# Designing a minibinder against PqqD

A phenylalanine on a strand of coenzyme PQQ synthesis protein D (PqqD) from Hahella was the landmark of this binding site. The starting design, an 84-residue minibinder, laid its helices beside that ring and ran a long loop along the strand toward the target's helices.

Target sequence: MEAITRDDVVMHSDKQVSCSVDQGVVVMHVNAGEFYDLNHSASDVWRLLDSPTKVSTLCDRLREKYNVDSERCEKDVLNLLNRLQEKGVIEAQK

Starting design: SKKKRKKLKKSTKEQEKELEEIRKETGEEIREKIEEAEKEGKELTEKEEDKIKKKPLAKFIKKHPDNLPINDDLNLPDYPPKNQ

Predicted complex (target, then binder):
């Protein structure tokens, strides 16, 4: 409902299951029975959410692995997180 | 196994129904096991949740490697890797 911001802490919802497949992750929403495919970099974010994690920390961790500036990384990560929240597979604490 | 393309048949409606039933059964199995643990007053460890949640999903994916019924793709851009 509310958009995720850089100061929010995010985590996996208890309404999902996920599994590594090849180079990515497949996420299933247990109630909706829907499957979502995450590419390599999105899967890196997903795995970091095994523990509650602040959005800015996610960006810092991605930038340790990937060559991307901080402004672009934050924009892309927030976009992904808001889509994941819309699907109900992550939760945010504010 | 050499072709990674999704295989679509003319009677996809029946395939979609079968896959949806498998999805629902997998989700119901996971929920049932969680409810059983809660009913017994058990709190599941992270390891036990992995066993209940991830193993059934992995088994389902292994059974359907080329035609998973993906509802949406949730991606980031393909960033170049950082050289240390």
């Amino acid at each position: 409902m509310e958009a995720i911001t850089r100061d929010d802490v995010v985590m996996h919802s208890d309404k999902q299951v996920s599994c590594s497949v090849d180079q990515g992750v497949v996420v299933m929403h247990v109630n909706a029975g829907e499957f979502y495919d995450l590419n390599h970099s999105a899967s890196d974010v997903w795995r970091l959410l095994d523990s509650p994690t602040k959005v800015s920390t996610l960006c810092d961790r991605l930038r340790e692995k990937y060559n991307v500036d901080s402004e672009r990384c934050e924009k892309d990560v927030l976009n992904l997180l808001n889509r994941l929240q819309e699907k109900g597979v992550i939760e945010a604490q504010k | 196994s050499k072709k990674k393309r999704k295989k679509l048949k003319k009677s996809t409606k029946e395939q979609e129904k079968e896959l949806e039933e498998i999805r629902k059964e997998t989700g119901e199995e996971i929920r049932e096991k969680i409810e059983e643990a809660e009913k017994e007053g058990k709190e599941l460890t992270e390891k036990e949740e992995d066993k209940i949640k991830k193993k059934p999903l992995a088994k389902f994916i292994k059974k359907h490697p080329d035609n998973l019924p993906i509802n949406d793709d949730l991606n980031l851009p393909d960033y170049p890797p950082k050289n240390q």

The binder's Leu57, Phe60 and Pro69 gathered around the ring, target Phe35. All structures were computed, and each gain or loss in binding was a model's assessment of the interface, not a measurement. Each variant was built on the current lead, the best design up to that point, and compared with it.

## The strand edge and neighboring helices

Variant 1 combined p.Lys4Arg, p.Asp72Glu and p.Asn75Asp. In the binder, Lys4 had no steady partner, Asp72 formed salt bridges with target Arg83 and Lys87, and Asn75 touched target Asn39. The variant was predicted to bind far better and became the current lead. Arg4 reached target Asp37 and the Val21 backbone, while Glu72 and Asp75 largely preserved the old contacts. New charge pairs, including those of binder Glu46 and Asp50 with target Lys15, may have helped, but no single change could be credited.

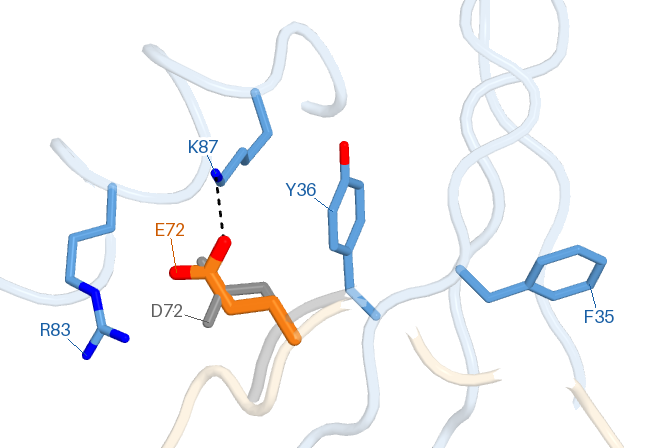
The p.Asp72Glu change, with the old side chain gray, the new one orange, and target Phe35, Tyr36, Arg83 and Lys87 blue. Dashes in these pictures mark polar contacts in a single prediction; the text goes by what most predictions agree on, which may be fewer bonds.

Variant 2 carried p.Ile70Val, p.Leu76Gln and p.Pro80Lys. Binder Ile70 had touched target Val26 and Asp37, Pro80 had bonded to the target's Asn67 backbone, and Leu76 had occupied a pocket lined by target Ser41, Ala42, Asp76 and Leu80. This design ranked far lower. Gln76 turned toward the backbone of target Asp37 and Asn39, leaving Leu80. A polar amide probably substituted poorly for leucine's hydrophobic packing.

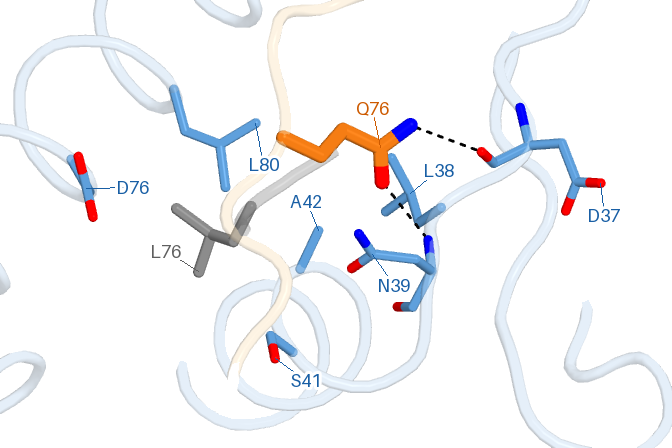
The p.Leu76Gln change among target Asp37, Asn39, Ala42 and Leu80.

Variant 3 brought together p.Ile70Val, p.Glu72Arg, p.Asp73Tyr and p.Tyr79Ile. Binder Ile70 and Asp73 had flanked target Asp37, Glu72 had paired with target Arg83 and Lys87, and Tyr79 had hydrogen-bonded to target Asp76. The result was a far poorer predicted binder. Arg72 found target Glu34 but placed a positive charge near Lys87, and Ile79 lacked the hydroxyl for the old bond. Either could have contributed.

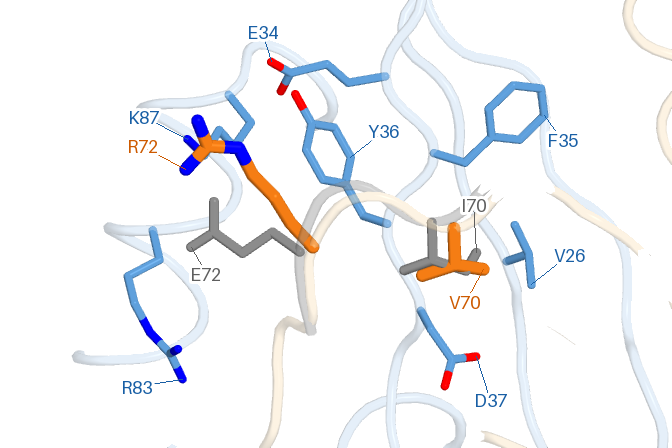
The p.Glu72Arg and p.Ile70Val changes near target Val26, Glu34, Asp37, Arg83 and Lys87.

Variant 4 introduced p.Lys62Met, p.Asp66Phe and p.Leu74Glu. Binder Lys62 had grazed target Cys19, Asp66 had sat near target Asp22, and Leu74 had rested on target Tyr36, Leu38 and Arg83. The combination was computed to be unfavorable. Phe66 gained packing on target Val21, and Glu74 bridged to target Arg83 and Lys87 but left Tyr36. Those salt bridges may not have repaid the cost of putting a charge on a hydrophobic surface.

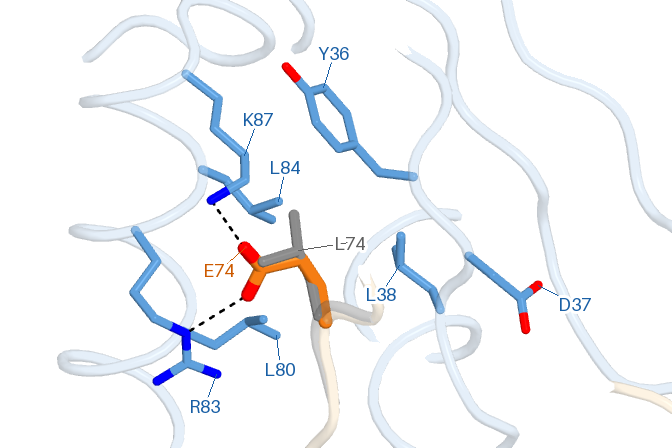
The p.Leu74Glu change beside target Tyr36, Leu38, Arg83 and Lys87.

Variant 5 comprised p.Arg4Lys, p.Asn71Lys, p.Glu72Asp and p.Pro80Ile. The outgoing residues had contacted, respectively, target Asp37, Glu34 and Phe35, the Arg83–Lys87 pair, and Asn67. It was predicted to bind worse. Lys4 had no lasting contact, and the shorter Asp72 bridged only to Lys87. Undoing these parts of variant 1 plausibly caused the decline, although aspartate had also reached Arg83 in the starting design.

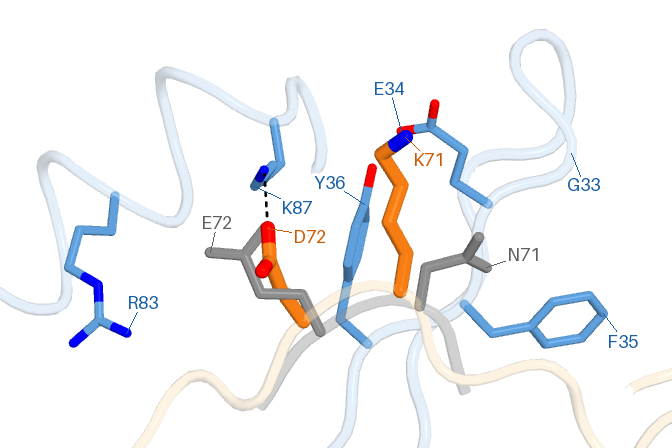
The p.Glu72Asp and p.Asn71Lys changes with target Glu34, Phe35, Arg83 and Lys87.

## The face of the sheet

Variant 6 joined p.Arg23Tyr, p.Asp50Asn, p.Asn71Lys and p.Pro81Asp. Binder Arg23 and Pro81 had made little contact, Asp50 had paired with target Lys15, and Asn71 had lain against target Glu34. The design ranked higher and became the current lead. Tyr23 reached target Met28 and the Val30 backbone, Asn50 also met Val30, and Lys71 formed a salt bridge with Glu34. Since Lys71 had appeared in the poorer variant 5 without that bridge, any benefit from it probably depended on its surroundings.

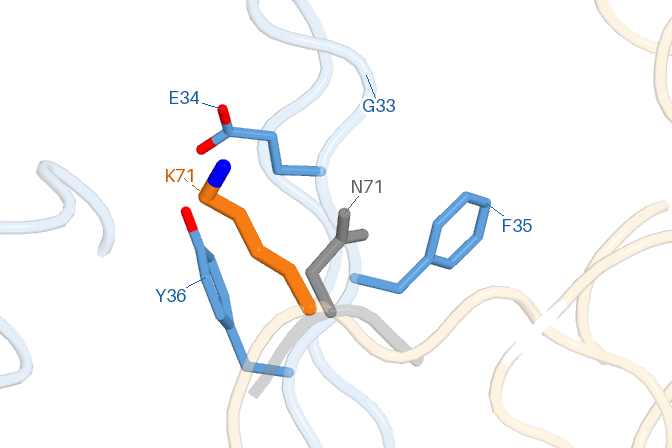
The p.Asn71Lys change alongside target Gly33, Glu34, Phe35 and Tyr36.

Variant 7 paired p.Lys62Leu with p.Pro65Ala, where the binder's second helix gave way to the loop. Lys62 had touched target Cys19, and Pro65 target Val21. This was a better predicted binder, and both changes were carried forward. Leu62 and Ala65 kept the same partners, so their contacts did not explain the gain. Leucine may have suited the nonpolar cysteine, or losing proline may have relaxed the backbone.

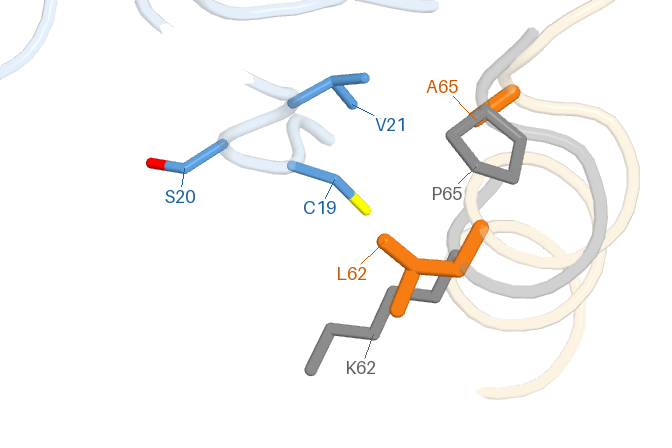
The p.Lys62Leu and p.Pro65Ala changes against target Cys19, Ser20 and Val21.

## The helical pocket and the basic patch

Variant 8 contained p.Asn50Arg, p.Ile70Gln and p.Leu76Tyr. Binder Asn50 had touched target Val30, Ile70 had covered target Phe35 through Asp37, and Leu76 had sat in the pocket. Predicted binding was worse. Arg50 gained a salt bridge to target Asp14 and Tyr76 stayed in the pocket, but Gln70 nearly left the strand and the backbone bond from position 76 to target Ser41 disappeared. Lost packing or the ring's bulk could have been responsible.

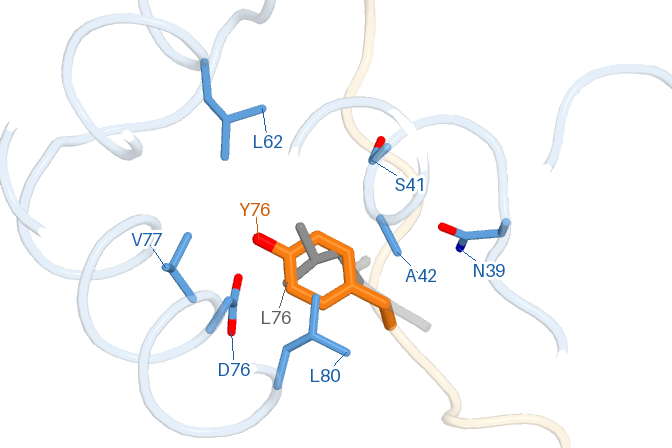
The p.Leu76Tyr change among target Ser41, Ala42, Asp76 and Leu80.

Variant 9 made the changes p.Leu74Asp and p.Leu76Glu, replacing the leucines that lay on target Tyr36 and Leu38 and in the pocket. The pair was computed to be strongly unfavorable. Asp74 only brushed target Arg83, Glu76 turned toward target Asn39, and binder Glu72 lost its bridge to Arg83. Carboxylates are costly to remove from water, which likely unseated this stretch of loop.

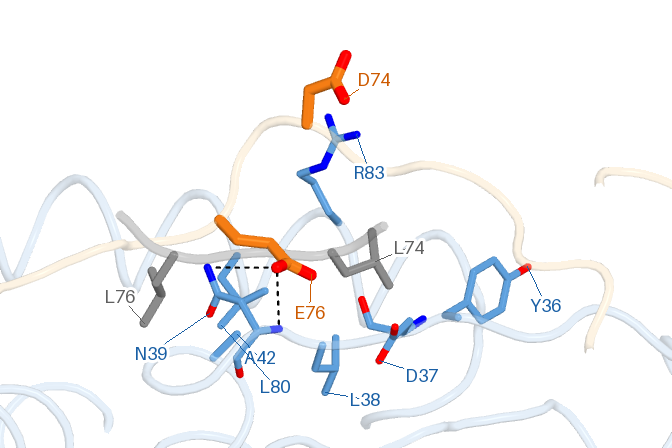
The p.Leu76Glu and p.Leu74Asp changes near target Tyr36, Leu38, Asn39, Leu80 and Arg83.

Variant 10 combined p.Lys71Trp, p.Glu72Tyr and p.Pro77Ser. Binder Lys71 had paired with target Glu34, Glu72 had engaged the basic patch of target Arg83 and Lys87, and Pro77 had leaned on target Asp76. It ranked far below the current lead. The new rings lay along the strand and Ser77 hydrogen-bonded to Asp76, but the salt bridges vanished and binder Ile70 lost its packing. Aromatic surface apparently could not replace matched charges.

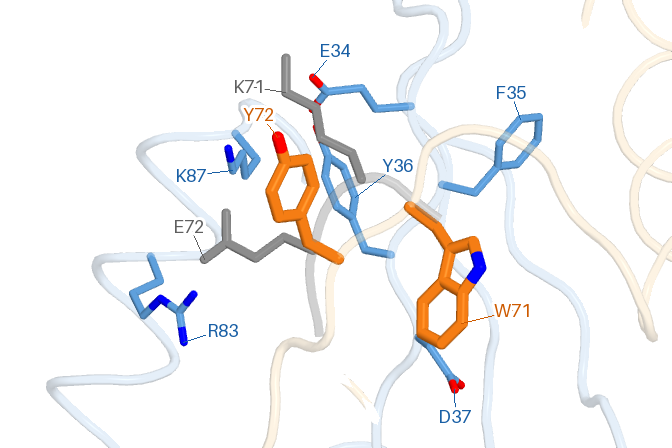
The p.Glu72Tyr and p.Lys71Trp changes with target Glu34, Phe35, Tyr36, Arg83 and Lys87.

## The outer loops and the central strand

Variant 11 carried p.Lys47Tyr and p.Lys82Trp. Binder Lys47 had touched target Asp14, while Lys82 had contacted target Arg63, Lys65 and Tyr66. Predicted binding was essentially unchanged, and variant 7 remained the current lead. Tyr47 stayed on Asp14 and Trp82 spread over target Lys65 through Asn67, suggesting that these outlying positions tolerated quite different side chains.

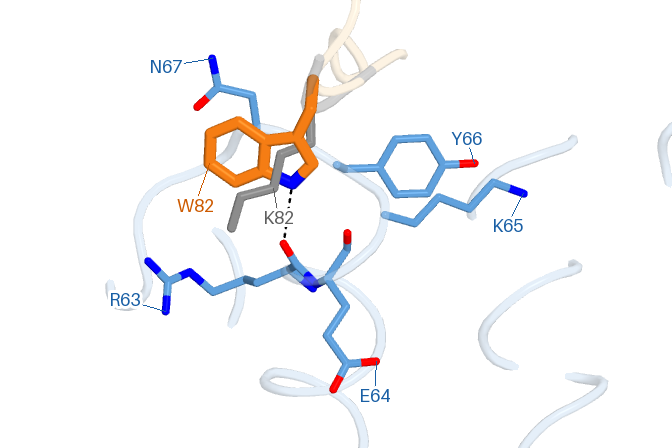
The p.Lys82Trp change beside target Arg63, Glu64, Lys65, Tyr66 and Asn67.

Variant 12 introduced p.Lys47His, p.Glu72Asn and p.Asp81Leu. Binder Lys47 had rested on target Asp14, Glu72 had bridged to the basic patch, and Asp81 had skimmed the loop around target Tyr66. The design was a poorer predicted binder. His47 added a hydrogen bond and Leu81 added packing, while Asn72 kept its backbone bond to target Asp37 but lost the salt bridges. The missing charge seemed the likeliest cause.

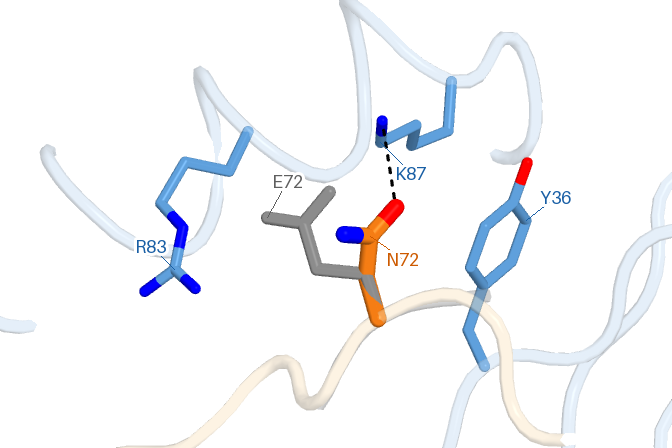
The p.Glu72Asn change facing target Tyr36, Arg83 and Lys87.

Variant 13 comprised p.Lys47Arg, p.Phe60Leu, p.Lys71Glu and p.Leu76Gln. The original residues had touched target Asp14, Phe35, Glu34 and the pocket, in that order. It was predicted to bind far worse. Arg47 gained a salt bridge and Leu60 stayed on Phe35, but Glu71 faced the like charge of Glu34, and Gln76 again abandoned target Leu80. The resemblance to variant 2 pointed to the pocket, perhaps compounded by repulsion.

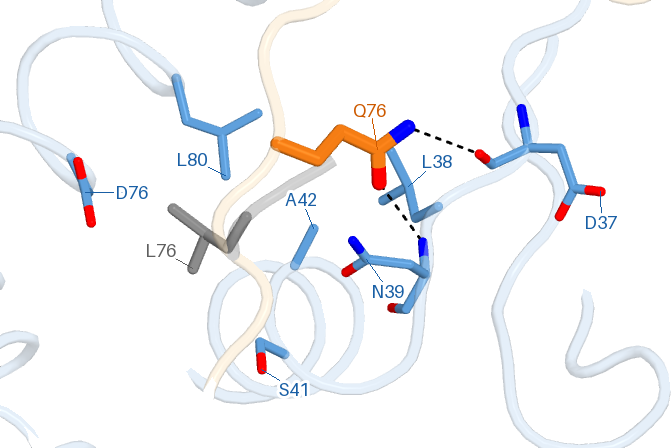
The p.Leu76Gln change near target Leu38, Asn39, Ala42 and Leu80.

Variant 14 paired p.Arg5His with p.Asp75Trp. Binder Arg5 had formed salt bridges with target Asp22 and Asp37, and Asp75 had bonded to the target's Asn39 backbone. The variant ranked about level and was not adopted. His5 made no steady contact, whereas Trp75 lay on target Leu38 and Asn39 and hydrogen-bonded to Asp37. Either the effects offset each other or neither position mattered much.

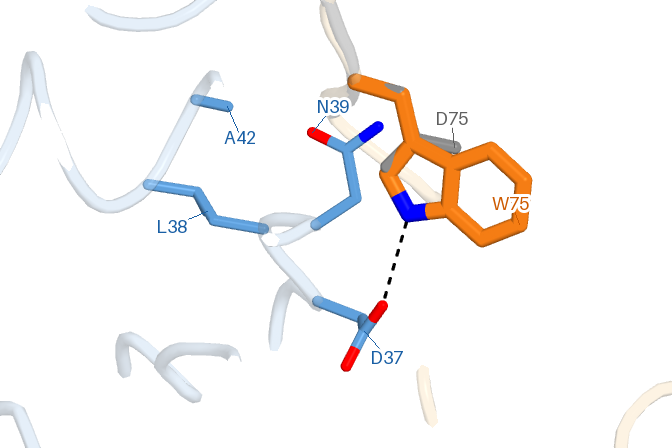
The p.Asp75Trp change with target Asp37, Leu38, Asn39 and Ala42.

Variant 15 contained p.Glu72Arg and p.Pro80Arg. Binder Glu72 had contacted target Tyr36 and the basic patch, and Pro80 had shared a backbone bond with target Asn67. These changes were computed to be highly unfavorable. Arg80 kept that bond, but Arg72 formed a salt bridge with target Asp37, whose backbone now paired with binder Lys71. Repulsion from the patch may have shifted the loop along the strand.

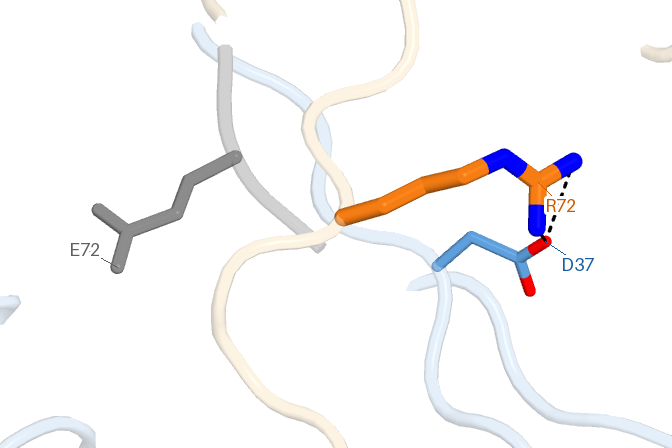
The p.Glu72Arg change at target Asp37, with the old binder superimposed on the new pose.

Variant 16 joined p.Lys7Tyr and p.Asp81Asn. Binder Lys7 had formed a salt bridge with target Asp37, and Asp81 had hardly reached target Lys65 through Asn67. The design was predicted to bind about as well as the current lead, which stayed in place. Tyr7 hydrogen-bonded to Asp37 and lay against it, perhaps an even trade, while Asn81 remained marginal.

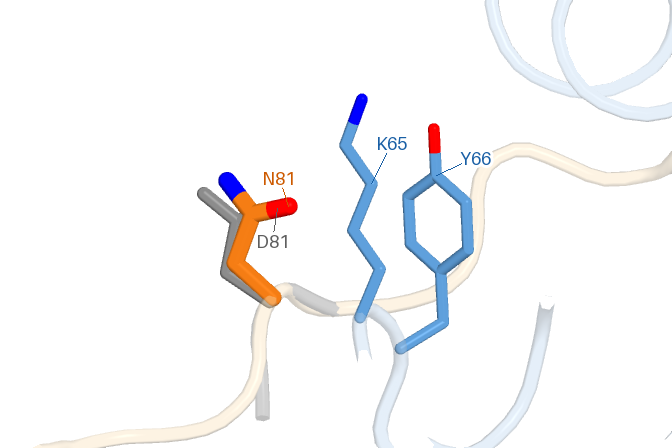
The p.Asp81Asn change beside target Lys65 and Tyr66.

Variant 17 combined p.Leu62Ala, p.Leu76Phe and p.Pro80Leu. Binder Leu62 had touched target Cys19, Leu76 the pocket, and Pro80 the target's Asn67 backbone. It ranked lower. Phe76 reached further, to target Val45, Leu62 and Val77, while binder Ala62 almost lost Cys19 and binder Leu80 kept the backbone bond. The ring may have crowded the pocket, or the other changes may have outweighed its added packing.

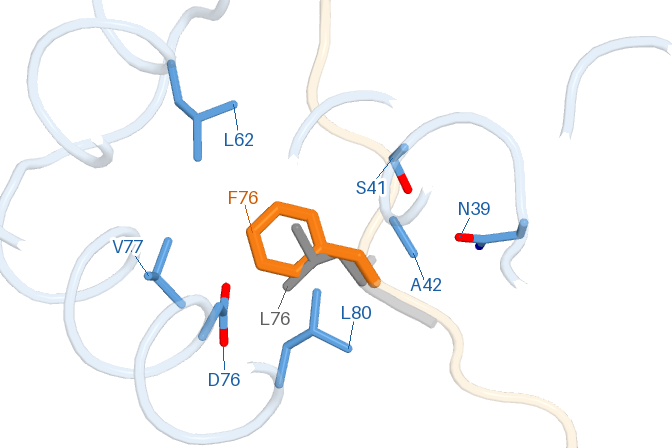
The p.Leu76Phe change among target Ala42, Leu62, Val77 and Leu80.

Variant 18 carried p.Asn50His, p.Lys54Glu, p.Glu72Asn and p.Asp75Glu. Binder Asn50 had touched target Val30, Lys54 the backbone of target Asp14 and Gln16, Glu72 the basic patch, and Asp75 target Asn39. This was a poorer predicted binder. His50 moved to Asp14, Glu54 and Glu75 lost the hydrogen bonds to the target's backbone, and Asn72 offered target Lys87 only a neutral hydrogen bond. As in variant 12, lost charge pairing probably contributed.

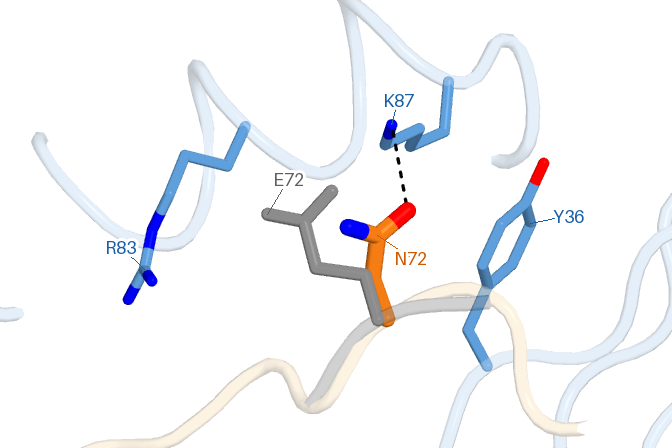
The p.Glu72Asn change with target Tyr36, Arg83 and Lys87.

## The whole interface

Variant 7 was the best design overall and was predicted to bind far better than the start, with a confidently modelled interface. It carried p.Lys4Arg, p.Arg23Tyr, p.Asp50Asn, p.Lys62Leu, p.Pro65Ala, p.Asn71Lys, p.Asp72Glu, p.Asn75Asp and p.Pro81Asp.

Final design: SKKRRKKLKKSTKEQEKELEEIYKETGEEIREKIEEAEKEGKELTEKEENKIKKKPLAKFILKHADNLPIKEDLDLPDYPDKNQ

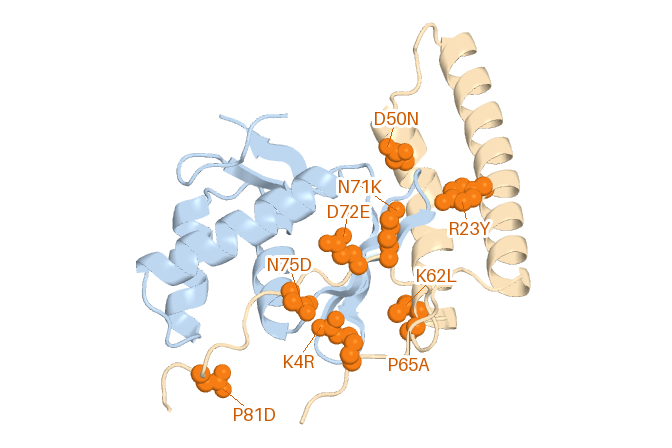
The final complex, with the target pale blue, the binder pale orange, and side chains that differ from the start as orange spheres.

The predictions favored a binder loop that paired its backbone with target Phe35 and Asp37 and presented both charged and aliphatic side chains. Because changes always came in groups, the preferences at individual positions remained inferences. The best supported were glutamate at binder position 72, facing target Arg83 and Lys87, and leucines at 74 and 76, on target Tyr36 and Leu38 and in the pocket by Ala42 and Leu80.

Around that core, the favored design kept binder Phe60, Ile61 and Ile70 on target Phe35, binder Leu62 on target Cys19, and binder Tyr79 bonded to target Asp76. Binder Lys71 and Arg4 complemented target Glu34 and Asp37, while binder positions 5, 7, 47, 75, 81 and 82 appeared more tolerant.

The predictions disfavored designs with a neutral or positive residue at binder position 72, an acid at 74, or glutamine or glutamate at 76. Designs with an aromatic ring at 76 lost less, but the highest ranked kept leucine in that pocket.